# Minibinder edits against a Marinomonas toxin

The target was a toxin from Marinomonas, possibly a single domain of it.

Target sequence: MKGFALEISAIAQKDLEHIYQYSLSEWGVHRASHYLSAIQSKLIELSDNPKMGQERPDLLTNTRIVFVGSHIIFYLITEQRLEILRVLHERQDQINYFEQ

Starting binder sequence: MSSLSKEVKSLVKEGKYKELVELAKKQDFKDDPQKAFYFSNGFKMAISSAPKEKLKEAKKEFKKLLKKLIKENPEQKIFFMETYHFVESA

Co-folded model of the target and the binder:
């Protein structure tokens, strides 16, 4: 099967911007770049194998998660589309971020 | 994997950095984060593997392009900005 069309929600884009800016301020450019690259690689892996993540219907219908570093990628699968909903730190209160 | 991803990888492997820049200029990145990832990774791999004598020119060309891509592609900004910082620090 060919990979799914990857779609990053506006909110998830802001999550990624926050992660990068925090990482840059705390670790500098090389470690921040390596960390964001790991997330990017996981997103591509998901688009090639969308069912690899753990199902979390308790958060939202059809929601799955996968871990990368200290973060969790939350996504859903629809017809040939993989939509990235959020990218949250593993210690964040996930239910408050998934009210929809 | 798309033929574009393979073309990016081939240009990097062959050290064809000017051609990589020209290929990126032809792209529309709107609503296509996978394409942005292919080029971001390509530029980072290219700068990491560039021979010493080509490194300074490759950095200059990639930074010039990435500044333009950041301005033109707000929805892909984080990926191009991260890549810009990586290239600048090399």
């Amino acid at each position: 099967m060919k990979g799914f069309a990857l779609e990053i929600s506006a909110i998830a884009q802001k999550d990624l911007e926050h992660i990068y800016q925090y990482s840059l301020s705390e670790w500098g450019v090389h470690r921040a770049s390596h960390y964001l690259s790991a997330i990017q690689s996981k997103l591509i892996e998901l688009s090639d194998n969308p069912k690899m993540g753990q199902e979390r219907p308790d958060l939202l219908t059809n929601t799955r998660i996968v871990f990368v570093g200290s973060h969790i990628i939350f996504y859903l699968i629809t017809e040939q589309r993989l939509e990235i909903l959020r990218v949250l730190h593993e210690r964040q209160d996930q239910i408050n971020y998934f009210e929809q | 994997m798309s033929s574009l991803s393979k073309e990016v990888k081939s240009l990097v492997k062959e050290g064809k950095y000017k051609e990589l820049v020209e290929l990126a200029k032809k792209q529309d990145f709107k609503d296509d984060p996978q394409k942005a990832f292919y080029f971001s990774n390509g530029f980072k791999m290219a700068i990491s593997s560039a021979p010493k004598e080509k490194l300074k020119e490759a950095k200059k060309e990639f930074k010039k392009l990435l500044k333009k891509l950041i301005k033109e592609n707000p929805e892909q900004k984080i990926f191009f900005m991260e890549t810009y910082h990586f290239v600048e620090s090399a």

All structures and binding effects described here were predicted by computation, and none was measured experimentally.

## Helices 3 and 5 of the binder

Candidate 1 changed binder proline 33 to leucine and glutamine 76 to tyrosine, giving a large predicted gain over the starting design. Pro33 had lain against target Leu6 and Ile8, whereas Leu33 packed on target Gln40, Leu43 and Ile44. Position 76 made no steady contact before or after. Elsewhere, binder Lys44 gained a hydrogen bond to target Ser33, and binder Phe79 reached target Leu36. Leucine plausibly suited the largely nonpolar patch it met, although the edits were not tested separately. Both were carried forward in the running best.

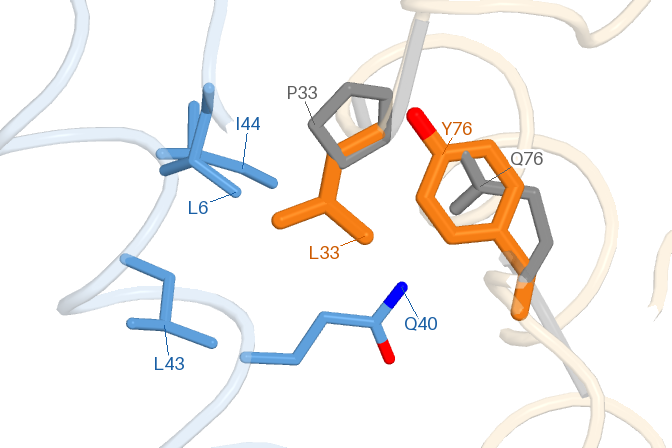
Proline 33 to leucine and glutamine 76 to tyrosine, with the old binder laid onto the new pose, old side chains in gray, new ones in orange and target Leu6, Gln40, Leu43 and Ile44 in blue. In every panel, a dashed line is a polar contact in that particular model; the text follows the consensus of the predictions, so the two can differ.

Candidate 2 combined glutamine 34 to glutamate with glutamate 82 to methionine, and computed binding went down sharply. Glu34 gave up the packing of Gln34 on target Ile44. Met82 stayed against target Tyr20 and Leu36 and reached Ser37, but lacked the hydrogen bond from Glu82 to target Ser33. Binder Lys30 formed a salt bridge with target Asp48, while binder Leu33, Phe79 and Phe86 each lost some packing. These scattered changes suggested a poorer overall fit, attributable to neither edit alone.

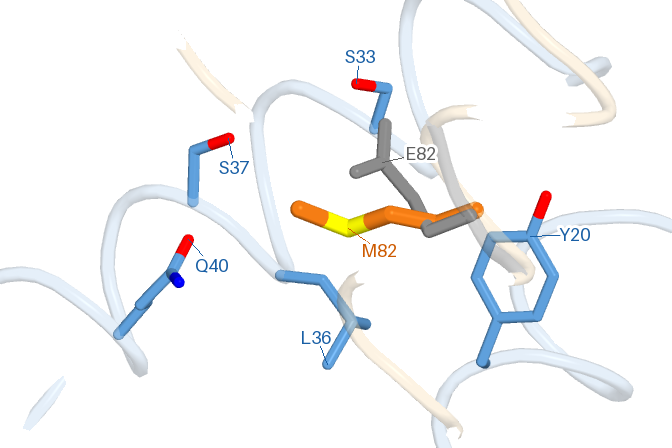
Glutamate 82 to methionine, with target Tyr20, Ser33, Leu36, Ser37 and Gln40.

With isoleucine 78 to leucine, phenylalanine 79 to asparagine and phenylalanine 86 to tyrosine, candidate 3 came out behind in the prediction. Leu78 kept the contacts with target Leu16, Glu17 and Tyr20 and added Leu36, and Tyr86 packed on target His30 and Ser33 as before. The clearest change was at position 79, where a ring lying on target Ile8, Leu36 and Gln40 gave way to an amide hydrogen-bonded to Gln40. That bond may have been a poor exchange for nonpolar packing.

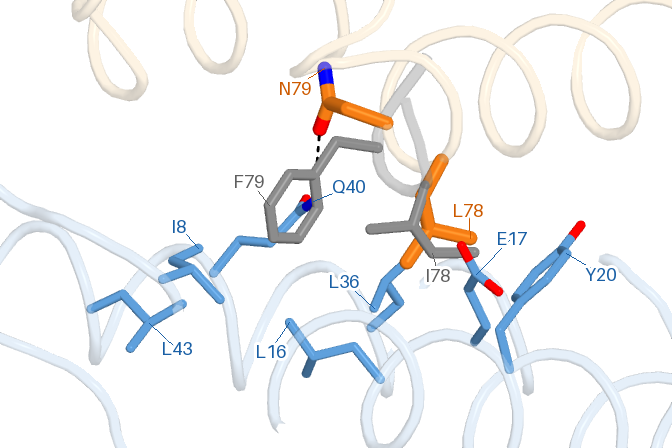
Isoleucine 78 to leucine and phenylalanine 79 to asparagine, with target residues including Ile8, Leu16, Tyr20, Leu36 and Gln40.

In candidate 4, lysine 44 to phenylalanine and phenylalanine 86 to tyrosine were predicted to be highly damaging. Binder Lys44 had hydrogen-bonded to target Ser33 and Ser37, and Phe86 had rested on target His30 and Ser33. The edited binder could not be placed reliably, so its contacts were unknown. A phenyl ring cannot replace the hydrogen bonds of lysine, which offered one possible explanation.

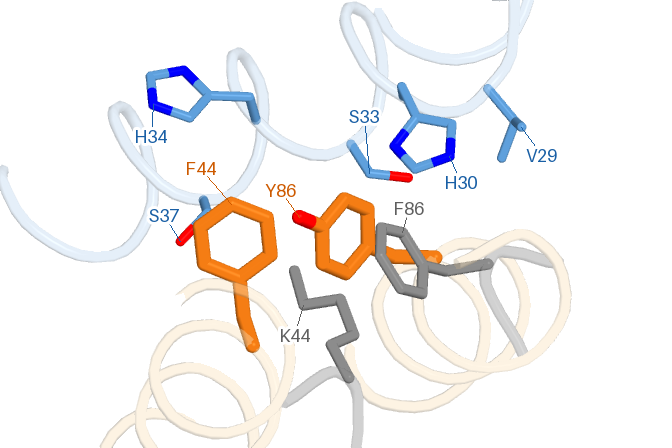
Lysine 44 to phenylalanine and phenylalanine 86 to tyrosine, with target Val29, His30, Ser33, His34 and Ser37.

Candidate 5 paired glutamine 34 to glutamate with phenylalanine 37 to leucine, and predicted affinity decreased steeply. Glu34 again left target Ile44, while Leu37 still packed on target Gln40 and Ile44. Binder Lys30 paired with target Asp48, but binder Leu33 lost target Gln40 and Phe86 lost target Ser33. Leucine may have covered this surface less fully than a ring, though the accompanying edit left the cause uncertain.

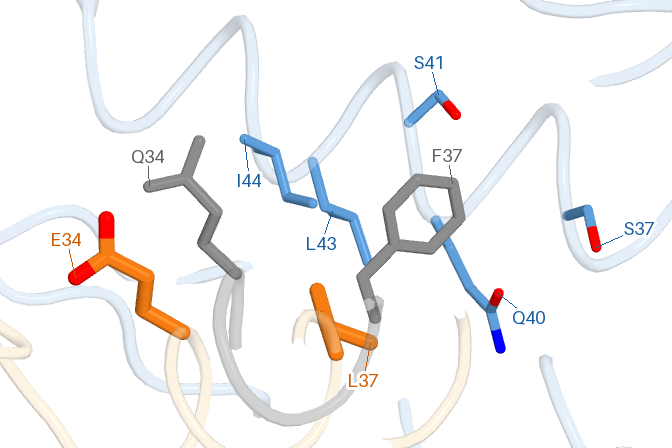
Glutamine 34 to glutamate and phenylalanine 37 to leucine, with target Ser37, Gln40, Ser41, Leu43 and Ile44.

Tyrosine 38 to arginine and glutamate 82 to methionine, in candidate 6, produced a large predicted loss. Tyr38 had made no steady contact, whereas Arg38 packed on target Ile44 and formed a salt bridge with Asp48. Met82 lay on target Ser33, Leu36, Ser37 and Gln40, without the former contact to Tyr20 or hydrogen bond to Ser33. The binder shifted, moving its Leu33 from target Gln40, Leu43 and Ile44 to Ile8. The new charge pair apparently did not compensate for this displacement.

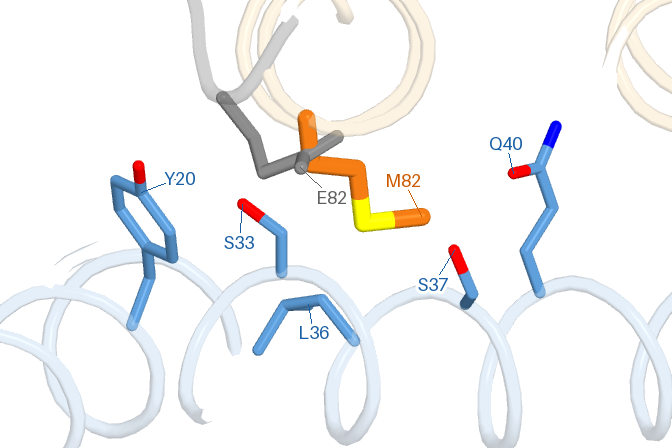
Glutamate 82 to methionine, beside target Tyr20, Ser33, Leu36, Ser37 and Gln40.

## Helix 5 and the contacts flanking it

Candidate 7 carried phenylalanine 86 to proline and serine 89 to leucine, and it fell far behind in the prediction. Phe86 had packed on target His30 and Ser33, while Ser89 had only grazed target Val29 and His30. No dependable binding position emerged. Proline removes both the aromatic ring and a backbone hydrogen-bond donor, so it may have distorted the end of helix 5.

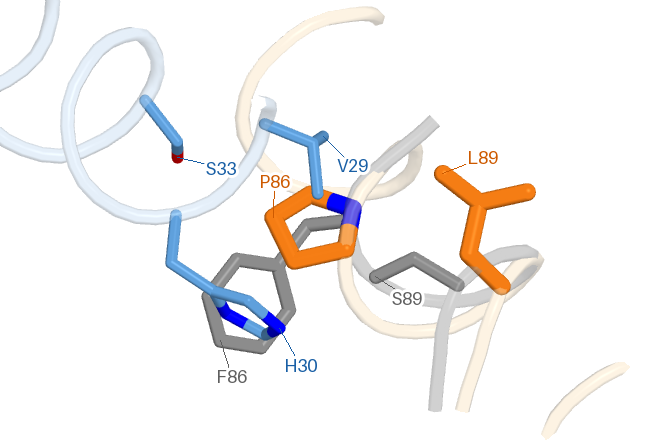
Phenylalanine 86 to proline and serine 89 to leucine, with target Val29, His30 and Ser33.

For candidate 8, phenylalanine 37 to threonine and phenylalanine 79 to glycine sent computed binding far down. The original rings had together covered target Ile8, Leu36, Gln40 and Ile44, and without them the modelled complex was uncertain. Much nonpolar surface was probably lost, and both replacements are also less favorable in a helix.

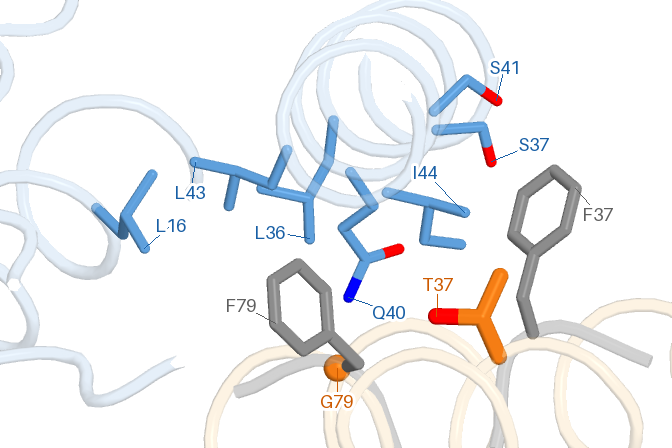
Phenylalanine 37 to threonine and phenylalanine 79 to glycine, with target residues including Leu36, Gln40, Leu43 and Ile44.

Candidate 9, with lysine 44 to alanine and isoleucine 78 to alanine, was predicted to be strongly damaging. The edits removed the amine bonded to target Ser33 and Ser37 and trimmed the side chain resting on target Leu16, Glu17 and Tyr20. The binder had no well-defined placement. Alanine suits helices, so missing side-chain interactions seemed a likelier cause than a disturbed backbone.

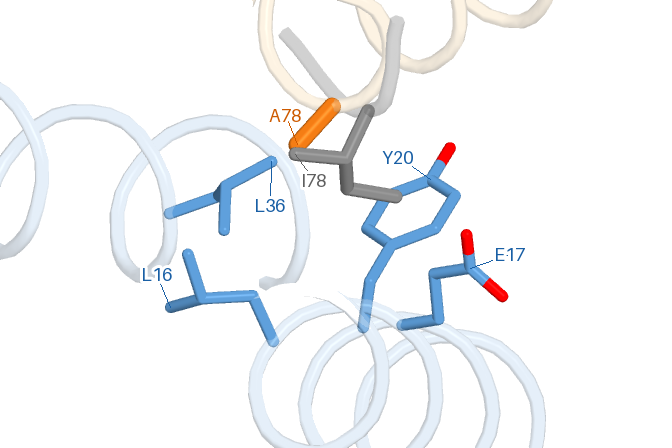
Isoleucine 78 to alanine, with the variant laid onto the earlier design's pose beside target Leu16, Glu17, Tyr20 and Leu36.

Glutamine 34 to arginine and lysine 44 to histidine brought candidate 10 a large decrease in predicted affinity. Arg34 traded packing on target Ile44 for a salt bridge with Asp48, and binder Ile78 gained contact with target Leu36. His44 merely brushed target Ser33 and made neither serine hydrogen bond. Histidine may have been too short and rigid to stand in for lysine.

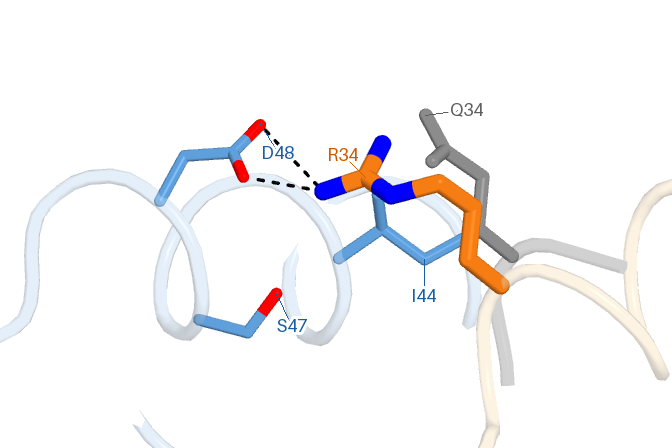
Glutamine 34 to arginine, with target Ile44, Ser47 and Asp48.

Candidate 11 joined glutamine 34 to glutamate with phenylalanine 79 to arginine, for a severe predicted loss. Gln34 had touched target Ile44, and Phe79 had packed on target Ile8, Leu36 and Gln40. The new complex was too uncertain to yield contacts. Placing a charge among those largely nonpolar neighbors was plausibly costly, though this edit was not isolated.

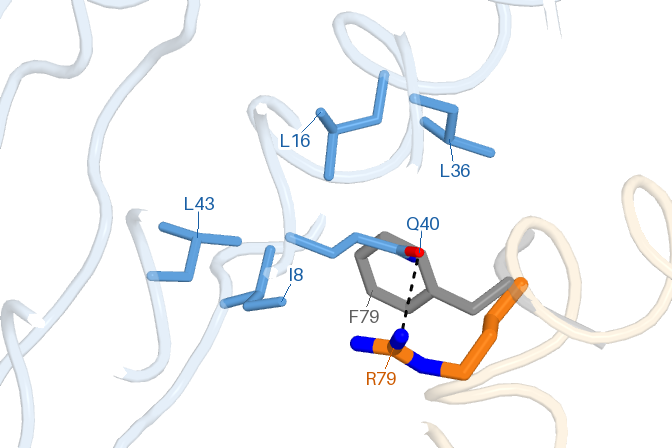
Phenylalanine 79 to arginine, with target Ile8, Leu16, Leu36, Gln40 and Leu43.

Candidate 12 introduced isoleucine 78 to valine, glutamate 82 to methionine and histidine 85 to aspartate, and it came out ahead in the prediction. Val78 retained target Leu16, Glu17 and Tyr20 and added Leu36. Met82 packed on target Tyr20, Ser33 and Leu36 without the former hydrogen bond. Asp85 accepted a hydrogen bond from target Tyr20 but lacked the packing of His85. Binder Phe86 lost target Ser33, while the loop engaged: binder Glu75 bonded to the backbone of target Ile8 and touched Gln13, and binder Tyr76 packed on target Ile8. Met82 had accompanied losses earlier, so its value seemed to depend on its partners, with the smaller Val78 perhaps letting the helix settle differently. All three edits entered the running best.

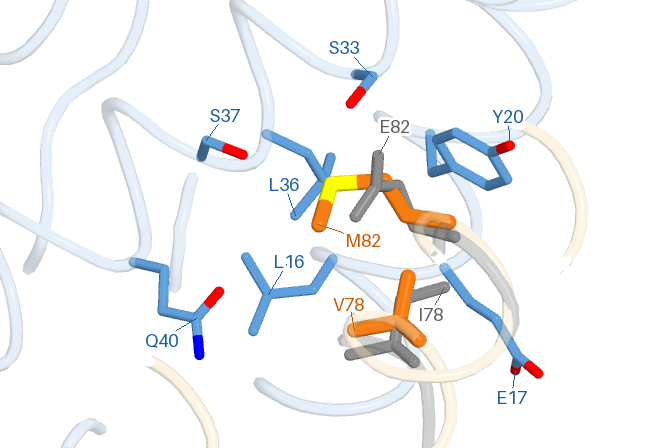
Isoleucine 78 to valine and glutamate 82 to methionine, with target residues including Leu16, Tyr20, Ser33 and Leu36.

## The loop before helix 5 and the polar contacts

In candidate 13, proline 74 to glutamate, phenylalanine 79 to tyrosine and aspartate 85 to glutamate lowered computed binding greatly. Pro74 had skimmed target Gln13, Phe79 had packed on target Leu16, Leu36 and Gln40, and Asp85 had bonded to target Tyr20. No trustworthy arrangement was found. A buried hydroxyl at position 79, a looser loop or an overlong acid could each have contributed.

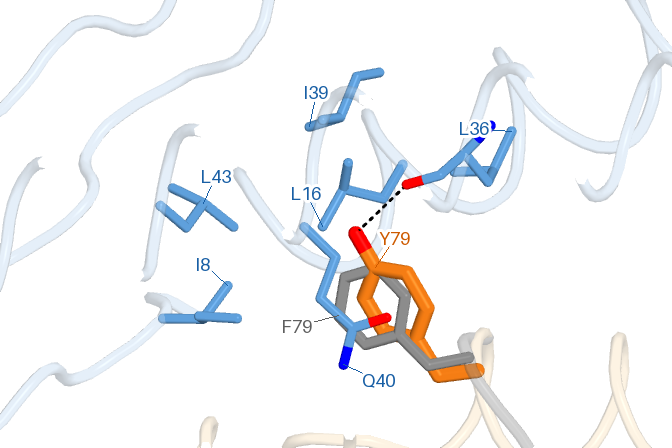
Phenylalanine 79 to tyrosine, with target Ile8, Leu16, Leu36, Ile39, Gln40 and Leu43.

Candidate 14, bearing lysine 44 to histidine and glutamate 75 to alanine, finished far behind the running best in the prediction. His44 only grazed the target serines to which lysine had bonded. Ala75 lost the backbone hydrogen bond and packing at target Ile8, keeping just a faint contact with Gln13. Both sites gave up interactions, and the result at position 44 echoed the earlier histidine candidate.

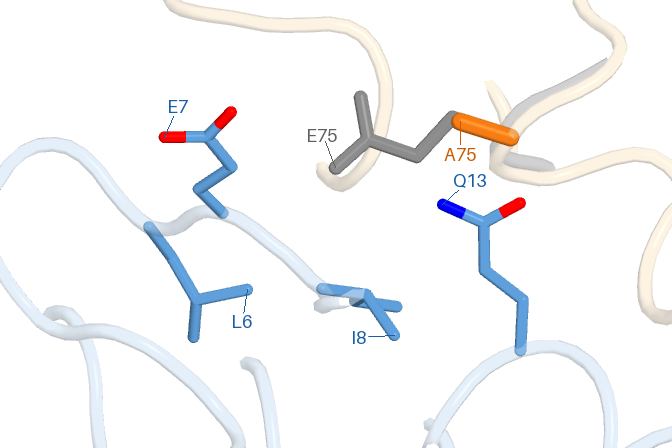
Glutamate 75 to alanine, with target Leu6, Glu7, Ile8 and Gln13.

Asparagine 41 to glutamate and lysine 56 to proline, in candidate 15, were predicted to be advantageous. Asn41 had made no steady contact, but the longer Glu41 hydrogen-bonded to target Ser37, also a partner of binder Lys44. Position 56, in helix 4, had no steady target contact in either form. The new bond was the visible explanation, although an indirect effect of proline could not be excluded. This candidate became the running best.

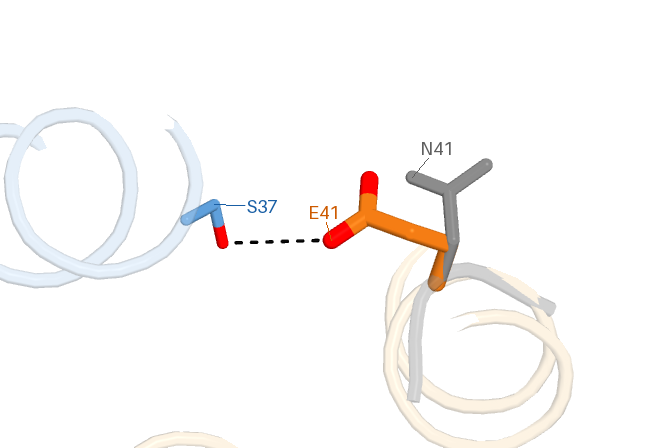
Asparagine 41 to glutamate, with target Ser37.

Candidate 16 changed methionine 81 to glutamate and phenylalanine 86 to tyrosine, a pair predicted to be tolerated with essentially no change. Met81 had lightly touched target Tyr20 and Gln21, whereas Glu81 sat near the like charge of target Glu17. Tyr86 kept target His30 and added Ser33. Mild repulsion and extra packing may have offset each other, or both may have mattered little. Neither edit was retained.

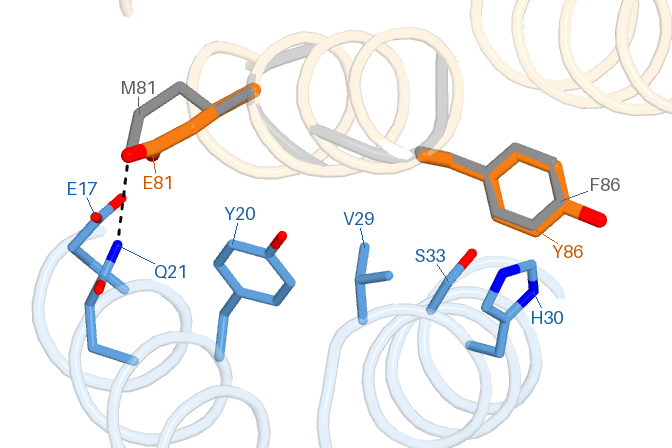
Methionine 81 to glutamate and phenylalanine 86 to tyrosine, with target residues including Glu17, Tyr20, His30 and Ser33.

With glutamine 34 to glutamate and glutamate 75 to glutamine, candidate 17 left predicted affinity about level. Glu34 here preserved the packing on target Ile44, unlike in earlier candidates. Gln75 lost the backbone hydrogen bond and only brushed target Ile8 and Gln13, suggesting that this bond was dispensable. The running best was unchanged.

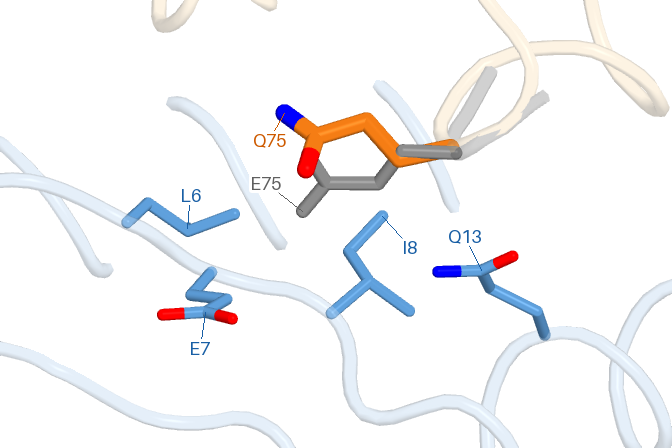
Glutamate 75 to glutamine, with target Leu6, Glu7, Ile8 and Gln13.

## The interface as a whole

The overall best was candidate 15, which had a confidently modelled interface and a large predicted gain over the start. It carried binder Leu33, Glu41, Pro56, Tyr76, Val78, Met82 and Asp85.

Final binder sequence: MSSLSKEVKSLVKEGKYKELVELAKKQDFKDDLQKAFYFSEGFKMAISSAPKEKLPEAKKEFKKLLKKLIKENPEYKVFFMMTYDFVESA

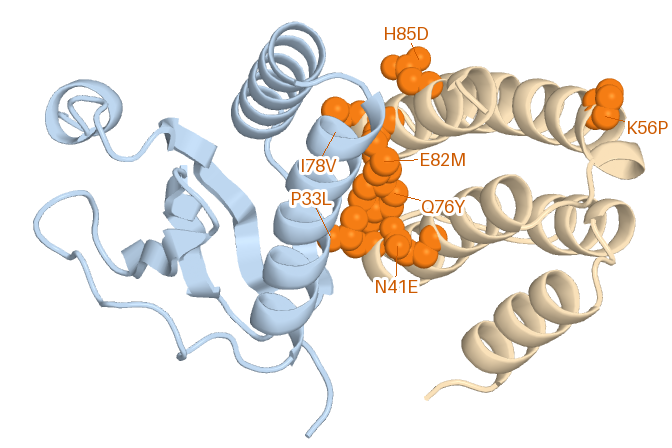
The whole final complex, with the target in pale blue, the binder in pale orange and side chains that differ from the start as orange spheres.

The predictions favored nonpolar packing from two binder helices, although grouped edits left individual contributions uncertain. On helix 3, Leu33 and Phe37 covered the target patch formed by Gln40, Leu43 and Ile44. On helix 5, a compact branched residue at 78, phenylalanine at 79 and methionine at 82 covered target Leu16, Tyr20, Leu36 and Gln40, with methionine favored only alongside Val78 and Asp85. Position 86 accepted either phenylalanine or tyrosine against target His30.

The favored polar contacts were binder Lys44 to target Ser33 and Ser37, binder Glu41 to target Ser37, and binder Asp85 to target Tyr20. Binder Glu75 and Tyr76 lay against target Ile8, and glutamine or glutamate could serve at positions 34 and 75 in the combination tested.

The predictions argued against replacing binder Phe37, Lys44 or Phe79, since every candidate that did so fell behind. They also disfavored the candidates with alanine at 75 or 78 or proline at 86, and those that gained a salt bridge to target Asp48 while giving up packing around target Gln40 and Ile44.